Mutating a Minibinder Against GIMD1

A methionine, flanked by a phenylalanine and a pair of arginines, marks the binding site on GTPase IMAP family member GIMD1 from ray-finned fishes (Actinopteri). It lies on a strand next to a helix, and the 76-residue minibinder studied here reached both. All structures and binding outcomes were computed predictions, not measurements.

Target sequence: MKMADLDALTLTVLLLGRPQCGKSATGNTLLGSHEFESRLSLGPVTQGCQLCCRTFHSFMRRQGRETALRLRVLDTPAYPNSLLSRQEVKQAVRDALRLKLRDGVHVLLLVVRADVPLCEEDCQFLQLAEDLFGSDWKNHGLLLITHRDALQKAGVQEEEHLKQASGTLRTLLDSVESRHHFVDNSMGWLQEERRPILEKLAKLSGQNKHRELPFKFLVSLNPDTAIACGQNQEFVVPEKGT

Starting binder sequence: MSFFLSFNGDPDDPDFDYWFFGVDPTEENLRRLREELEEFERYLREHGAPPRALKAYRDFRRYYESLKRRYEEANR

Backbone model:
């Protein structure tokens, strides 16, 4: 009885993406559940973030020990959008981080679709990430490309899609040193869809020595600014190993 | 470059970290794991084997032997 799961790796992932990119569906794929609704909150800035958690027992071996993965996923307001300015989205994310994830995040997951051309507005993720975390965010970023099934139906290979990347897609890939993964969220309930993503995220975190990307905190002049975040829900789904 | 075993830091430093992910006990996975083990062993012979690197190798080998036993048991 010397093998106990005494070690857990906490992996905090922040999702960024435009409306309708599959951002919340990606969060559900990572968690293997229906924690995030397919629609976005349209309420006040603080109501646009939602934190959900799940523990995957016996996920990996680290330093010779069986290690659980404690996944924490922060979904954010879609950006850009017509309802919230950049400053409002930025403030909503800062408020959620300050209240629930004070130490920061391990991975920024930039979510885009494979089946529509990216436009210049999709580069706004880069400025938002820079504003929130400074330039070090690039060492923590990964591009998640949804709607993989659309490429498969068109007979387009994933590597060919990336080799032909120009404009906005090229800019996004370069910003994260081409770290990426293609996902089909319609298959998101299968372990084979989520497991490779989680392994890439854990590996990226390991390359950063599992240090959080610190959020640029501003000294709050009004400590009451976070009262609306009480609408967000943390949902822990305990699951003994697989 | 390693497919299964990942690590960060210098084995001589206290912040040295290593990890690997579990895989199904298939013939292909066992073959790849064995190849990676042999490559790691060659590296240790050529460049020396600090204690933390030896520990990583032994942990990785122990996992391979466990997986191999599971494969052989399932295919008797």
């Amino acid at each position: 009885m010397k093998m106990a799961d005494l070690d857990a790796l906490t992996l905090t992932v922040l999702l960024l993406g435009r409306p309708q990119c599959g951002k919340s569906a990606t969060g559900n794929t990572l968690l293997g559940s229906h924690e995030f609704e397919s629609r976005l909150s349209l309420g006040p800035v603080t109501q646009g973030c939602q934190l959900c958690c799940r523990t995957f027992h016996s996920f990996m071996r680290r330093q010779g020990r069986e290690t659980a993965l404690r996944l924490r996923v922060l979904d954010t307001p879609a950006y850009p959008n017509s309802l919230l300015s950049r400053q409002e989205v930025k403030q909503a994310v800062r408020d959620a981080l300050r209240l629930k994830l004070r130490d920061g995040v391990h991975v920024l997951l930039l979510v885009v679709r494979a089946d529509v051309p990216l436009c210049e507005e999709d580069c706004q993720f880069l400025q938002l990430a820079e504003d929130l975390f400074g330039s070090d965010w690039k060492n923590h970023g990964l591009l998640l490309i949804t709607h993989r099934d659309a490429l498969q139906k068109a007979g387009v290979q994933e590597e060919e899609h990336l080799k032909q990347a120009s404009g906005t897609l090229r800019t996004l890939l370069d910003s994260v040193e081409s770290r990426h993964h293609f996902v089909d969220n319609s298959m998101g309930w299968l372990q084979e869809e989520r497991r490779p993503i989680l392994e890439k995220l854990a590996k990226l975190s390991g390359q950063n020595k599992h240090r959080e990307l610190p959020f640029k905190f501003l000294v709050s002049l009004n400590p009451d600014t976070a009262i609306a975040c009480g609408q967000n829900q943390e949902f822990v789904v305990p699951e003994k190993g697989t | 470059m390693s497919f299964f075993l990942s690590f960060n830091g210098d084995p001589d430093d206290p912040d040295f970290d290593y990890w690997f992910f579990g895989v199904d006990p298939t013939e292909e996975n066992l073959r790849r794991l064995r190849e990676e083990l042999e490559e790691f062993e060659r590296y240790l012979r050529e460049h020396g084997a600090p204690p933390r690197a030896l520990k990583a190798y032994r942990d990785f080998r122990r996992y391979y032997e466990s997986l191999k036993r599971r494969y052989e048991e399932a295919n008797r």

At the start, the binder's second strand paired with the target backbone at Arg61 and Gln63. Binder Trp19 and Phe21 lay against target Met60 and the helix, and binder Asp17 formed a salt bridge with target Arg62. Each round was compared with the baseline, the best design up to that point.

Round 1. Introduced into a binder loop, G22Q left predicted affinity about the same. The glycine had only grazed the target. The glutamine lay along target Ser58 to Arg61, hydrogen-bonded to Ser58 and Glu66, and made backbone bonds with Phe59 and Arg195. Binder Lys55 meanwhile lost its bond to target Gln63. A richer set of contacts brought no clear gain, and the mutation was not kept.

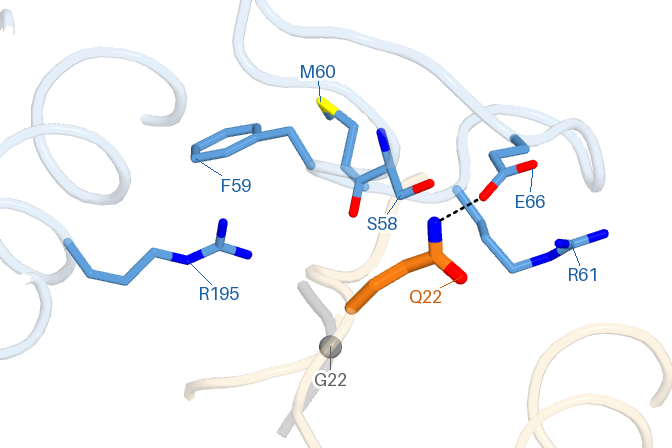
G22Q beside target Ser58 to Arg61, Glu66 and Arg195, with the old side chain gray, the new one orange and target residues blue. The close-ups each come from a single predicted structure, whose polar contacts are dashed; the discussion ignores those that don't recur across predictions.

Round 2. D17H, on the binder's second strand, impaired predicted binding. The aspartate had paired with target Arg62 and hydrogen-bonded to Gln63, whereas the histidine merely rested against Gln63. Binder Asn8 and Phe16 also lost hydrogen bonds. A largely uncharged ring was probably a poor substitute for a carboxylate beside an arginine, and Asp17 stayed.

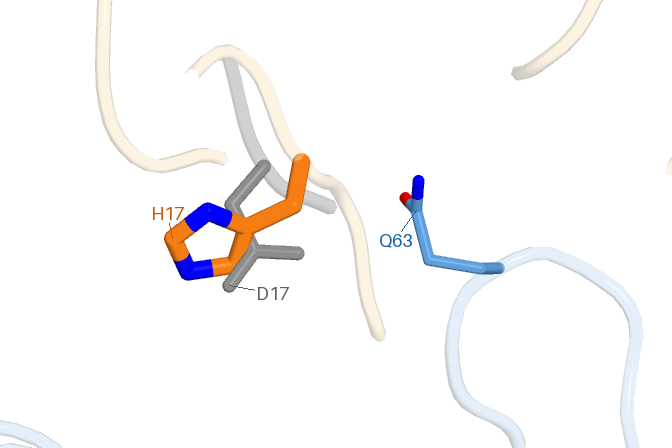
D17H near target Gln63, with the old binder laid onto the new pose.

Round 3. With N8Q, W19F, G22Q and K55E together, predicted binding rose above the baseline. Gln8, on the first strand, leaned on target Gly206 and Gln207, giving up the asparagine's bond to Gly206. Phe19 kept the tryptophan's contacts with target Met60 and Arg62 but touched Lys203 in place of Gly206. Gln22 behaved much as in round 1, and Glu55, on the second helix, let go of target Gln63. The backbone of binder Ser2 and Phe3 gained bonds to target Lys203. No single mutation could be credited, and all four entered the baseline.

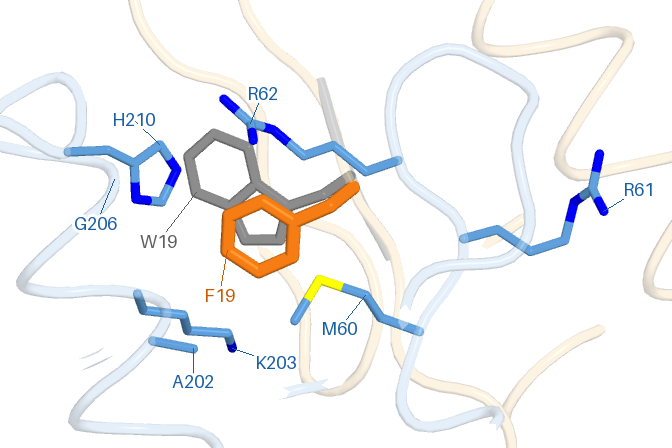
W19F among target Met60, Arg62, Lys203 and Gly206.

Round 4. R52K, within the binder's second helix, had a neutral influence on modelled binding. Neither residue made lasting contact with the target, and the positive charge was preserved. Although binder Gln22 gained a bond to the backbone of target Met60, the baseline was unchanged.

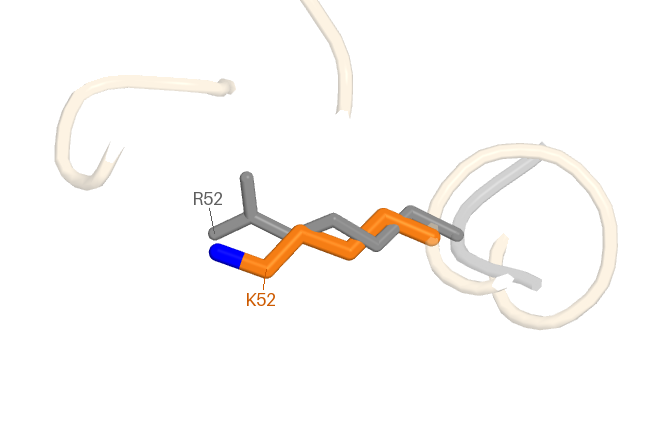
R52K, with no target residue close enough to be drawn.

Round 5. Placed near the end of the same helix, A74E conserved predicted affinity. Neither the alanine nor the glutamate engaged the target, so the new charge presumably had little to act on. It was set aside.

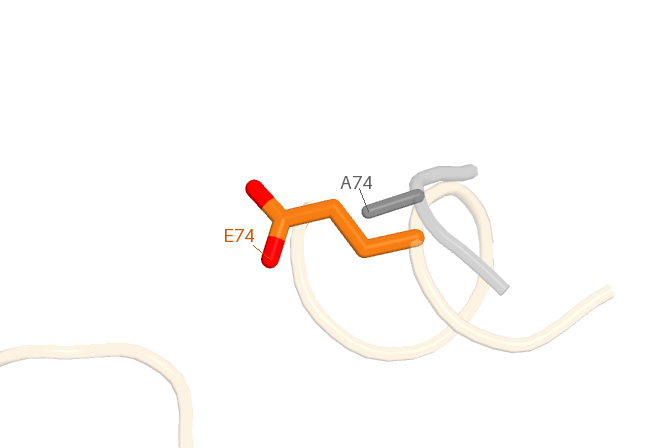
A74E, with no target residue nearby.

Round 6. The combination of F20L, F21E and Y63E severely impaired predicted binding, and no reliable complex emerged. On the second strand, Phe20 had paired with and lain against target Arg61, while Phe21 had covered Phe59, Glu199, Ala202 and Lys203. Binder Tyr63, on the second helix, had only brushed target Arg61. Putting a carboxylate on a partly nonpolar patch beside Glu199 was a plausible cause, though it was not isolated. The set was discarded.

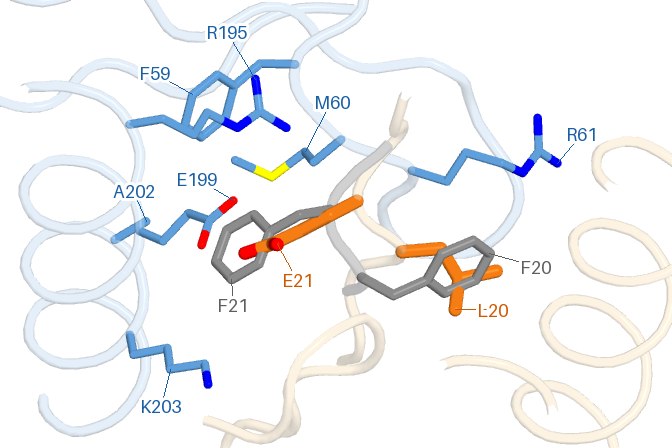
F21E and F20L laid onto the earlier design's pose, near target Phe59, Arg61, Glu199 and Ala202.

Round 7. With F3Y in the binder's opening loop, computed binding was level with the baseline. Both residues bonded to target Lys203 through their backbone, which probably explained why an added hydroxyl mattered little. Phe3 was retained.

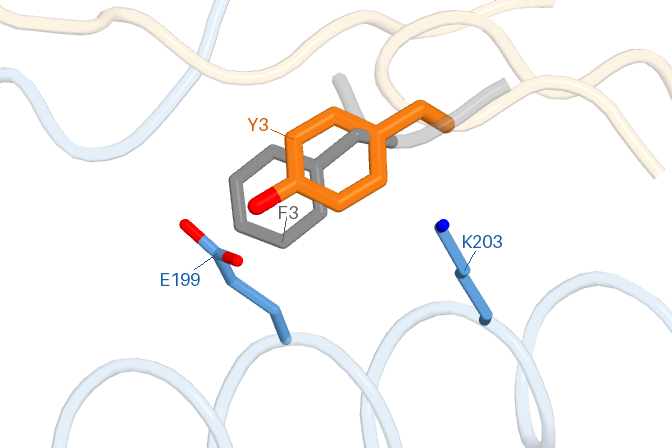
F3Y near target Glu199 and Lys203.

Round 8. D59A, in the binder's second helix, strongly disfavored predicted binding. The aspartate had formed a salt bridge with target Arg61, and the alanine made no lasting contact. Because this mutation came alone, it was good evidence that the charge pair mattered. The aspartate stayed.

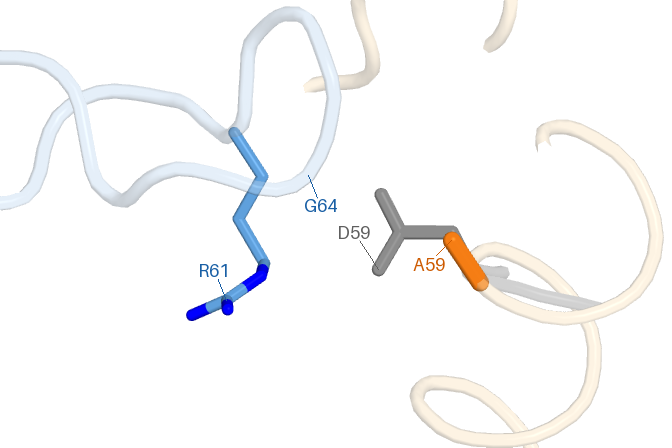
D59A opposite target Arg61 and Gly64.

Round 9. Introduced into the second strand, D17R badly compromised predicted affinity, leaving no dependable pose. In the baseline, Asp17 had bridged to target Arg62 and hydrogen-bonded to Gln63 and His210. An arginine would set like charges together, which might explain a larger loss than histidine had caused. It was rejected.

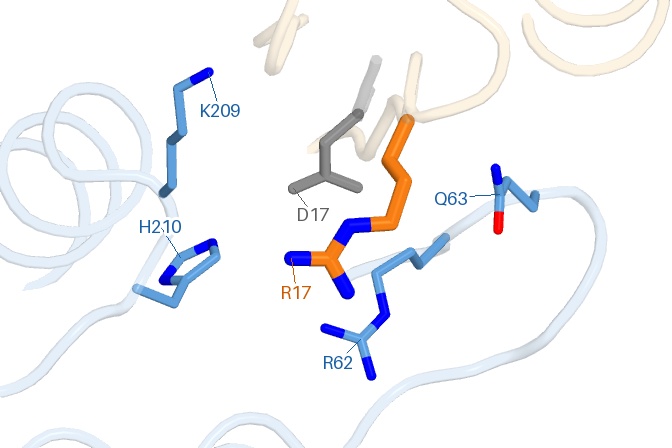
D17R near target Arg62, Gln63, Lys209 and His210.

Round 10. Taken together, L5F, R52K and A74E improved predicted binding. None of these positions held steady contact with the target before or after, so the contacts did not explain the gain. The two helix mutations had each been neutral alone, which hinted at Phe5 on the first strand or at a joint effect, but L5F was not tried separately. All three were carried forward.

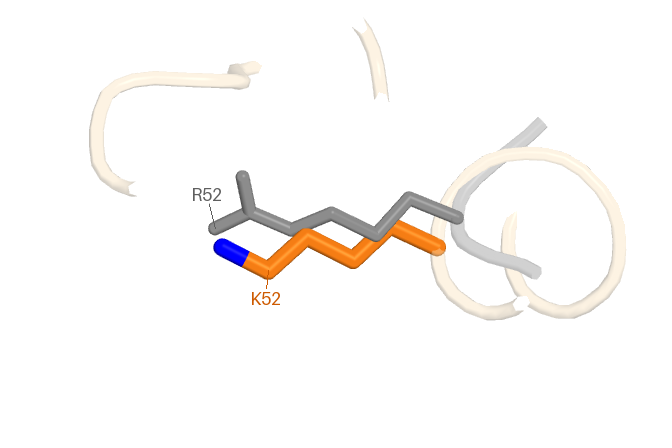
R52K, one of this round's mutations, with no target residue in range.

Round 11. With S2L in the opening loop, modelled binding stayed flat against the baseline. Leucine kept the serine's backbone bond to target Lys203, an interaction that needs no particular side chain. Ser2 remained.

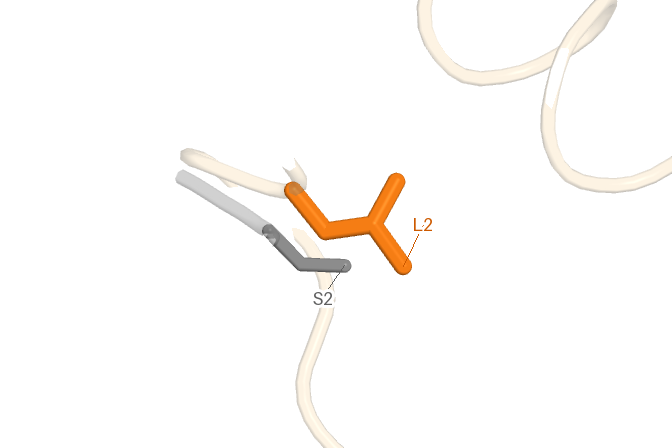
S2L, with no target residue close enough to appear.

Round 12. E36D, within the binder's first helix, favored predicted binding. It shortened an acidic side chain that had no lasting target contact in either form, and the contacts offered no explanation. This variant became the baseline.

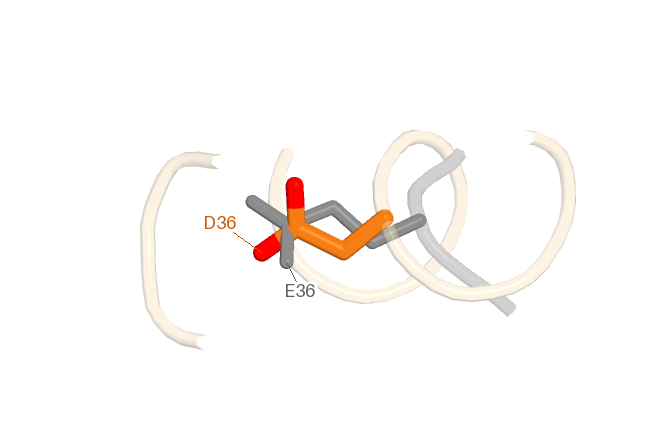
E36D, with no target residue in the vicinity.

Round 13. Introduced together, S6Q, F19D and Q22H gave a much lower predicted affinity. Gln6, on the first strand, pressed on target Lys203, which the serine had only skimmed. Asp19 still touched target Met60 and Arg62 but no longer Lys203. His22 kept its backbone bonds and bonded to target Glu66, but lost Ser58 and Arg61. Binder Asp15 also lost its salt bridge with target Lys209. Replacing a ring with a charge beside the methionine may have been costly, although the blame could not be divided. None was kept.

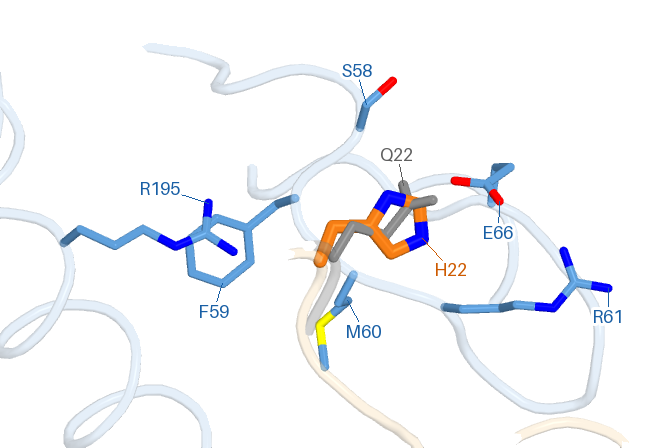
Q22H beside target Ser58 to Arg61, Glu66 and Arg195.

Round 14. The set F3V, Y18F, F19L and F21L sharply impaired predicted binding and yielded no trustworthy pose. Phe3 had bonded to target Lys203, and Tyr18 to Gln63 and Gly64, while Phe19 and Phe21 had spanned the target's strand and helix. The replacements were all hydrophobic, so greasiness alone seemed insufficient; ring shape or the tyrosine hydroxyl may have been needed. The baseline stood.

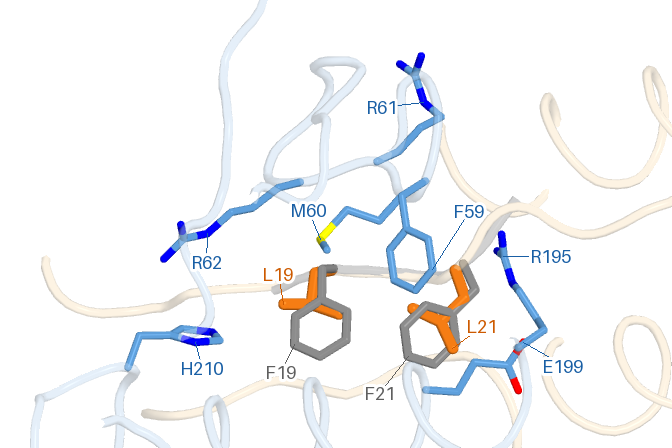
F19L and F21L near target Phe59, Met60, Arg62 and Glu199.

Round 15. With Y18I on the second strand, predicted binding fell below the baseline. The tyrosine had paired with target Gln63, lain against it and bonded to the Gly64 backbone. Isoleucine only skimmed target Arg61 to Gln63, and binder Phe16 lost its bond to Gln63. New salt bridges from binder Asp13 and Asp15 to target Lys209 and Arg211 did not compensate. The tyrosine, which appeared to steady this end of the pairing, was retained.

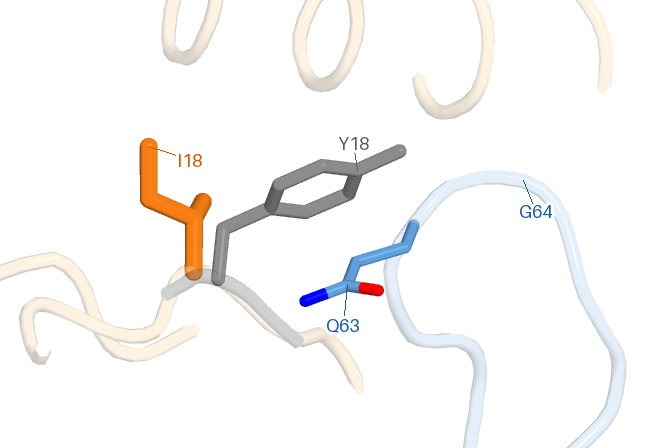
Y18I beside target Gln63 and Gly64.

Round 16. In combination, F4T, D17L, F19E and Y63Q heavily disfavored modelled binding. Loop position 4 still only grazed target Lys203, and binder Gln63 settled against target Arg61. Leu17 lost the salt bridge to target Arg62 and the bond to Gln63. Glu19 took up that bridge and bonded to target His210, but left Lys203, while binder Gln22 loosened its hold. Supplying the acid from another position did not rescue this set, and it was dropped.

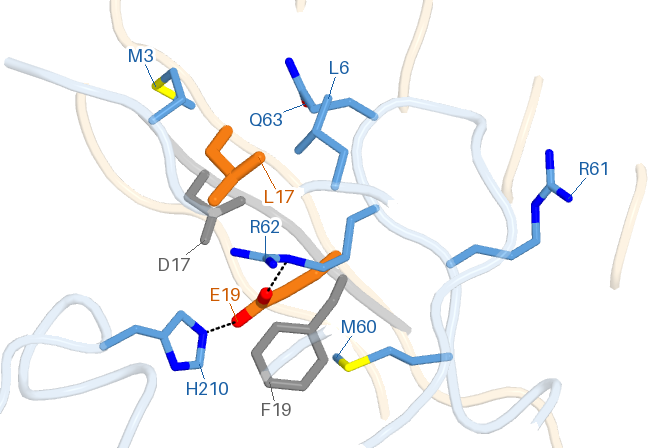
F19E and D17L near target Met60, Arg62, Gln63 and His210.

Round 17. Restoring three starting residues through F5L, Q8N and Q22G greatly reduced predicted affinity. Leu5 lost a faint contact with target Lys203, and Asn8 regained its bond to Gly206 but left Gln207. Gly22 kept only a backbone bond to target Arg195, and binder Ser2 and Phe3 released Lys203. Since G22Q alone had been neutral, its value might have depended on the other mutations, or the loss might have arisen at positions 5 and 8. The reversions were rejected.

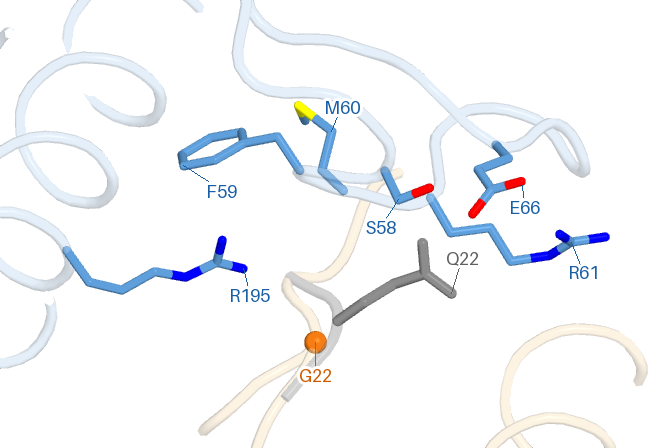
Q22G beside target Ser58 to Arg61, Glu66 and Arg195.

Round 18. With F3V, S6A and F21L, computed binding dropped far below the baseline. Val3 and Ala6 both lost touch with target Lys203. Leu21 still reached target Phe59 and Glu199, but not Ala202 or Lys203. The smaller side chains apparently loosened the hold on the target helix, though their separate shares were unknown. They were not adopted.

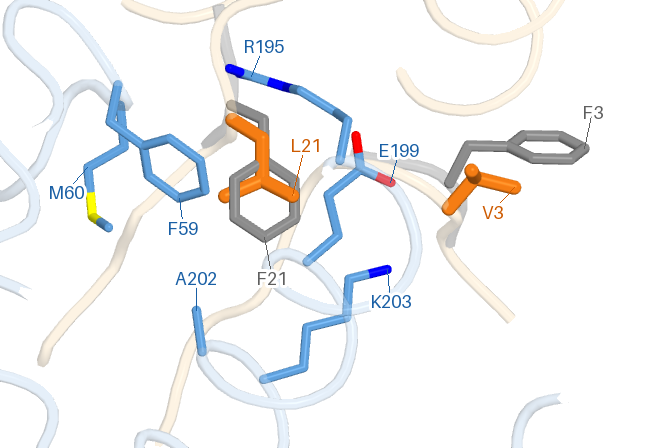
F21L and F3V near target Phe59, Glu199, Ala202 and Lys203.

The best design was therefore that of round 12, carrying L5F, N8Q, W19F, G22Q, E36D, R52K, K55E and A74E. Its interface was modelled with confidence, and it was predicted to bind far better than the start.

Final binder sequence: MSFFFSFQGDPDDPDFDYFFFQVDPTEENLRRLREDLEEFERYLREHGAPPKALEAYRDFRRYYESLKRRYEEENR

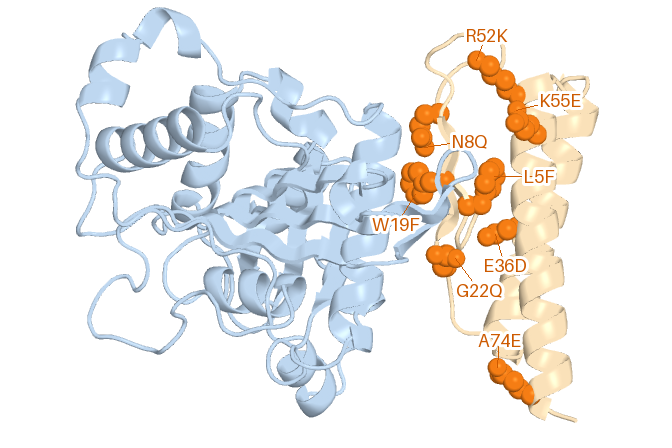
The whole final complex, with the target pale blue, the binder pale orange and side chains that differ from the start as orange spheres.

The predictions favored a binder that paired its backbone with target Phe59, Arg61 and Gln63 and met each arginine with an acid: binder Asp17 for target Arg62, and binder Asp59 for target Arg61. Single mutations supported both aspartates, as well as binder Tyr18 beside target Gln63 and Gly64.

On evidence from combined mutations only, the predictions also favored aromatic rings at binder positions 19 and 21, covering target Met60, Phe59 and the helix around Lys203. Binder Phe20, Gln8 and Gln22 completed that surface, although their individual worth was unresolved, while positions 2 and 3 bonded through the backbone and each tolerated the single substitution tried. The changes to avoid were removing either aspartate, placing a positive charge at position 17, and exchanging the second strand's aromatic residues for acidic or smaller aliphatic ones.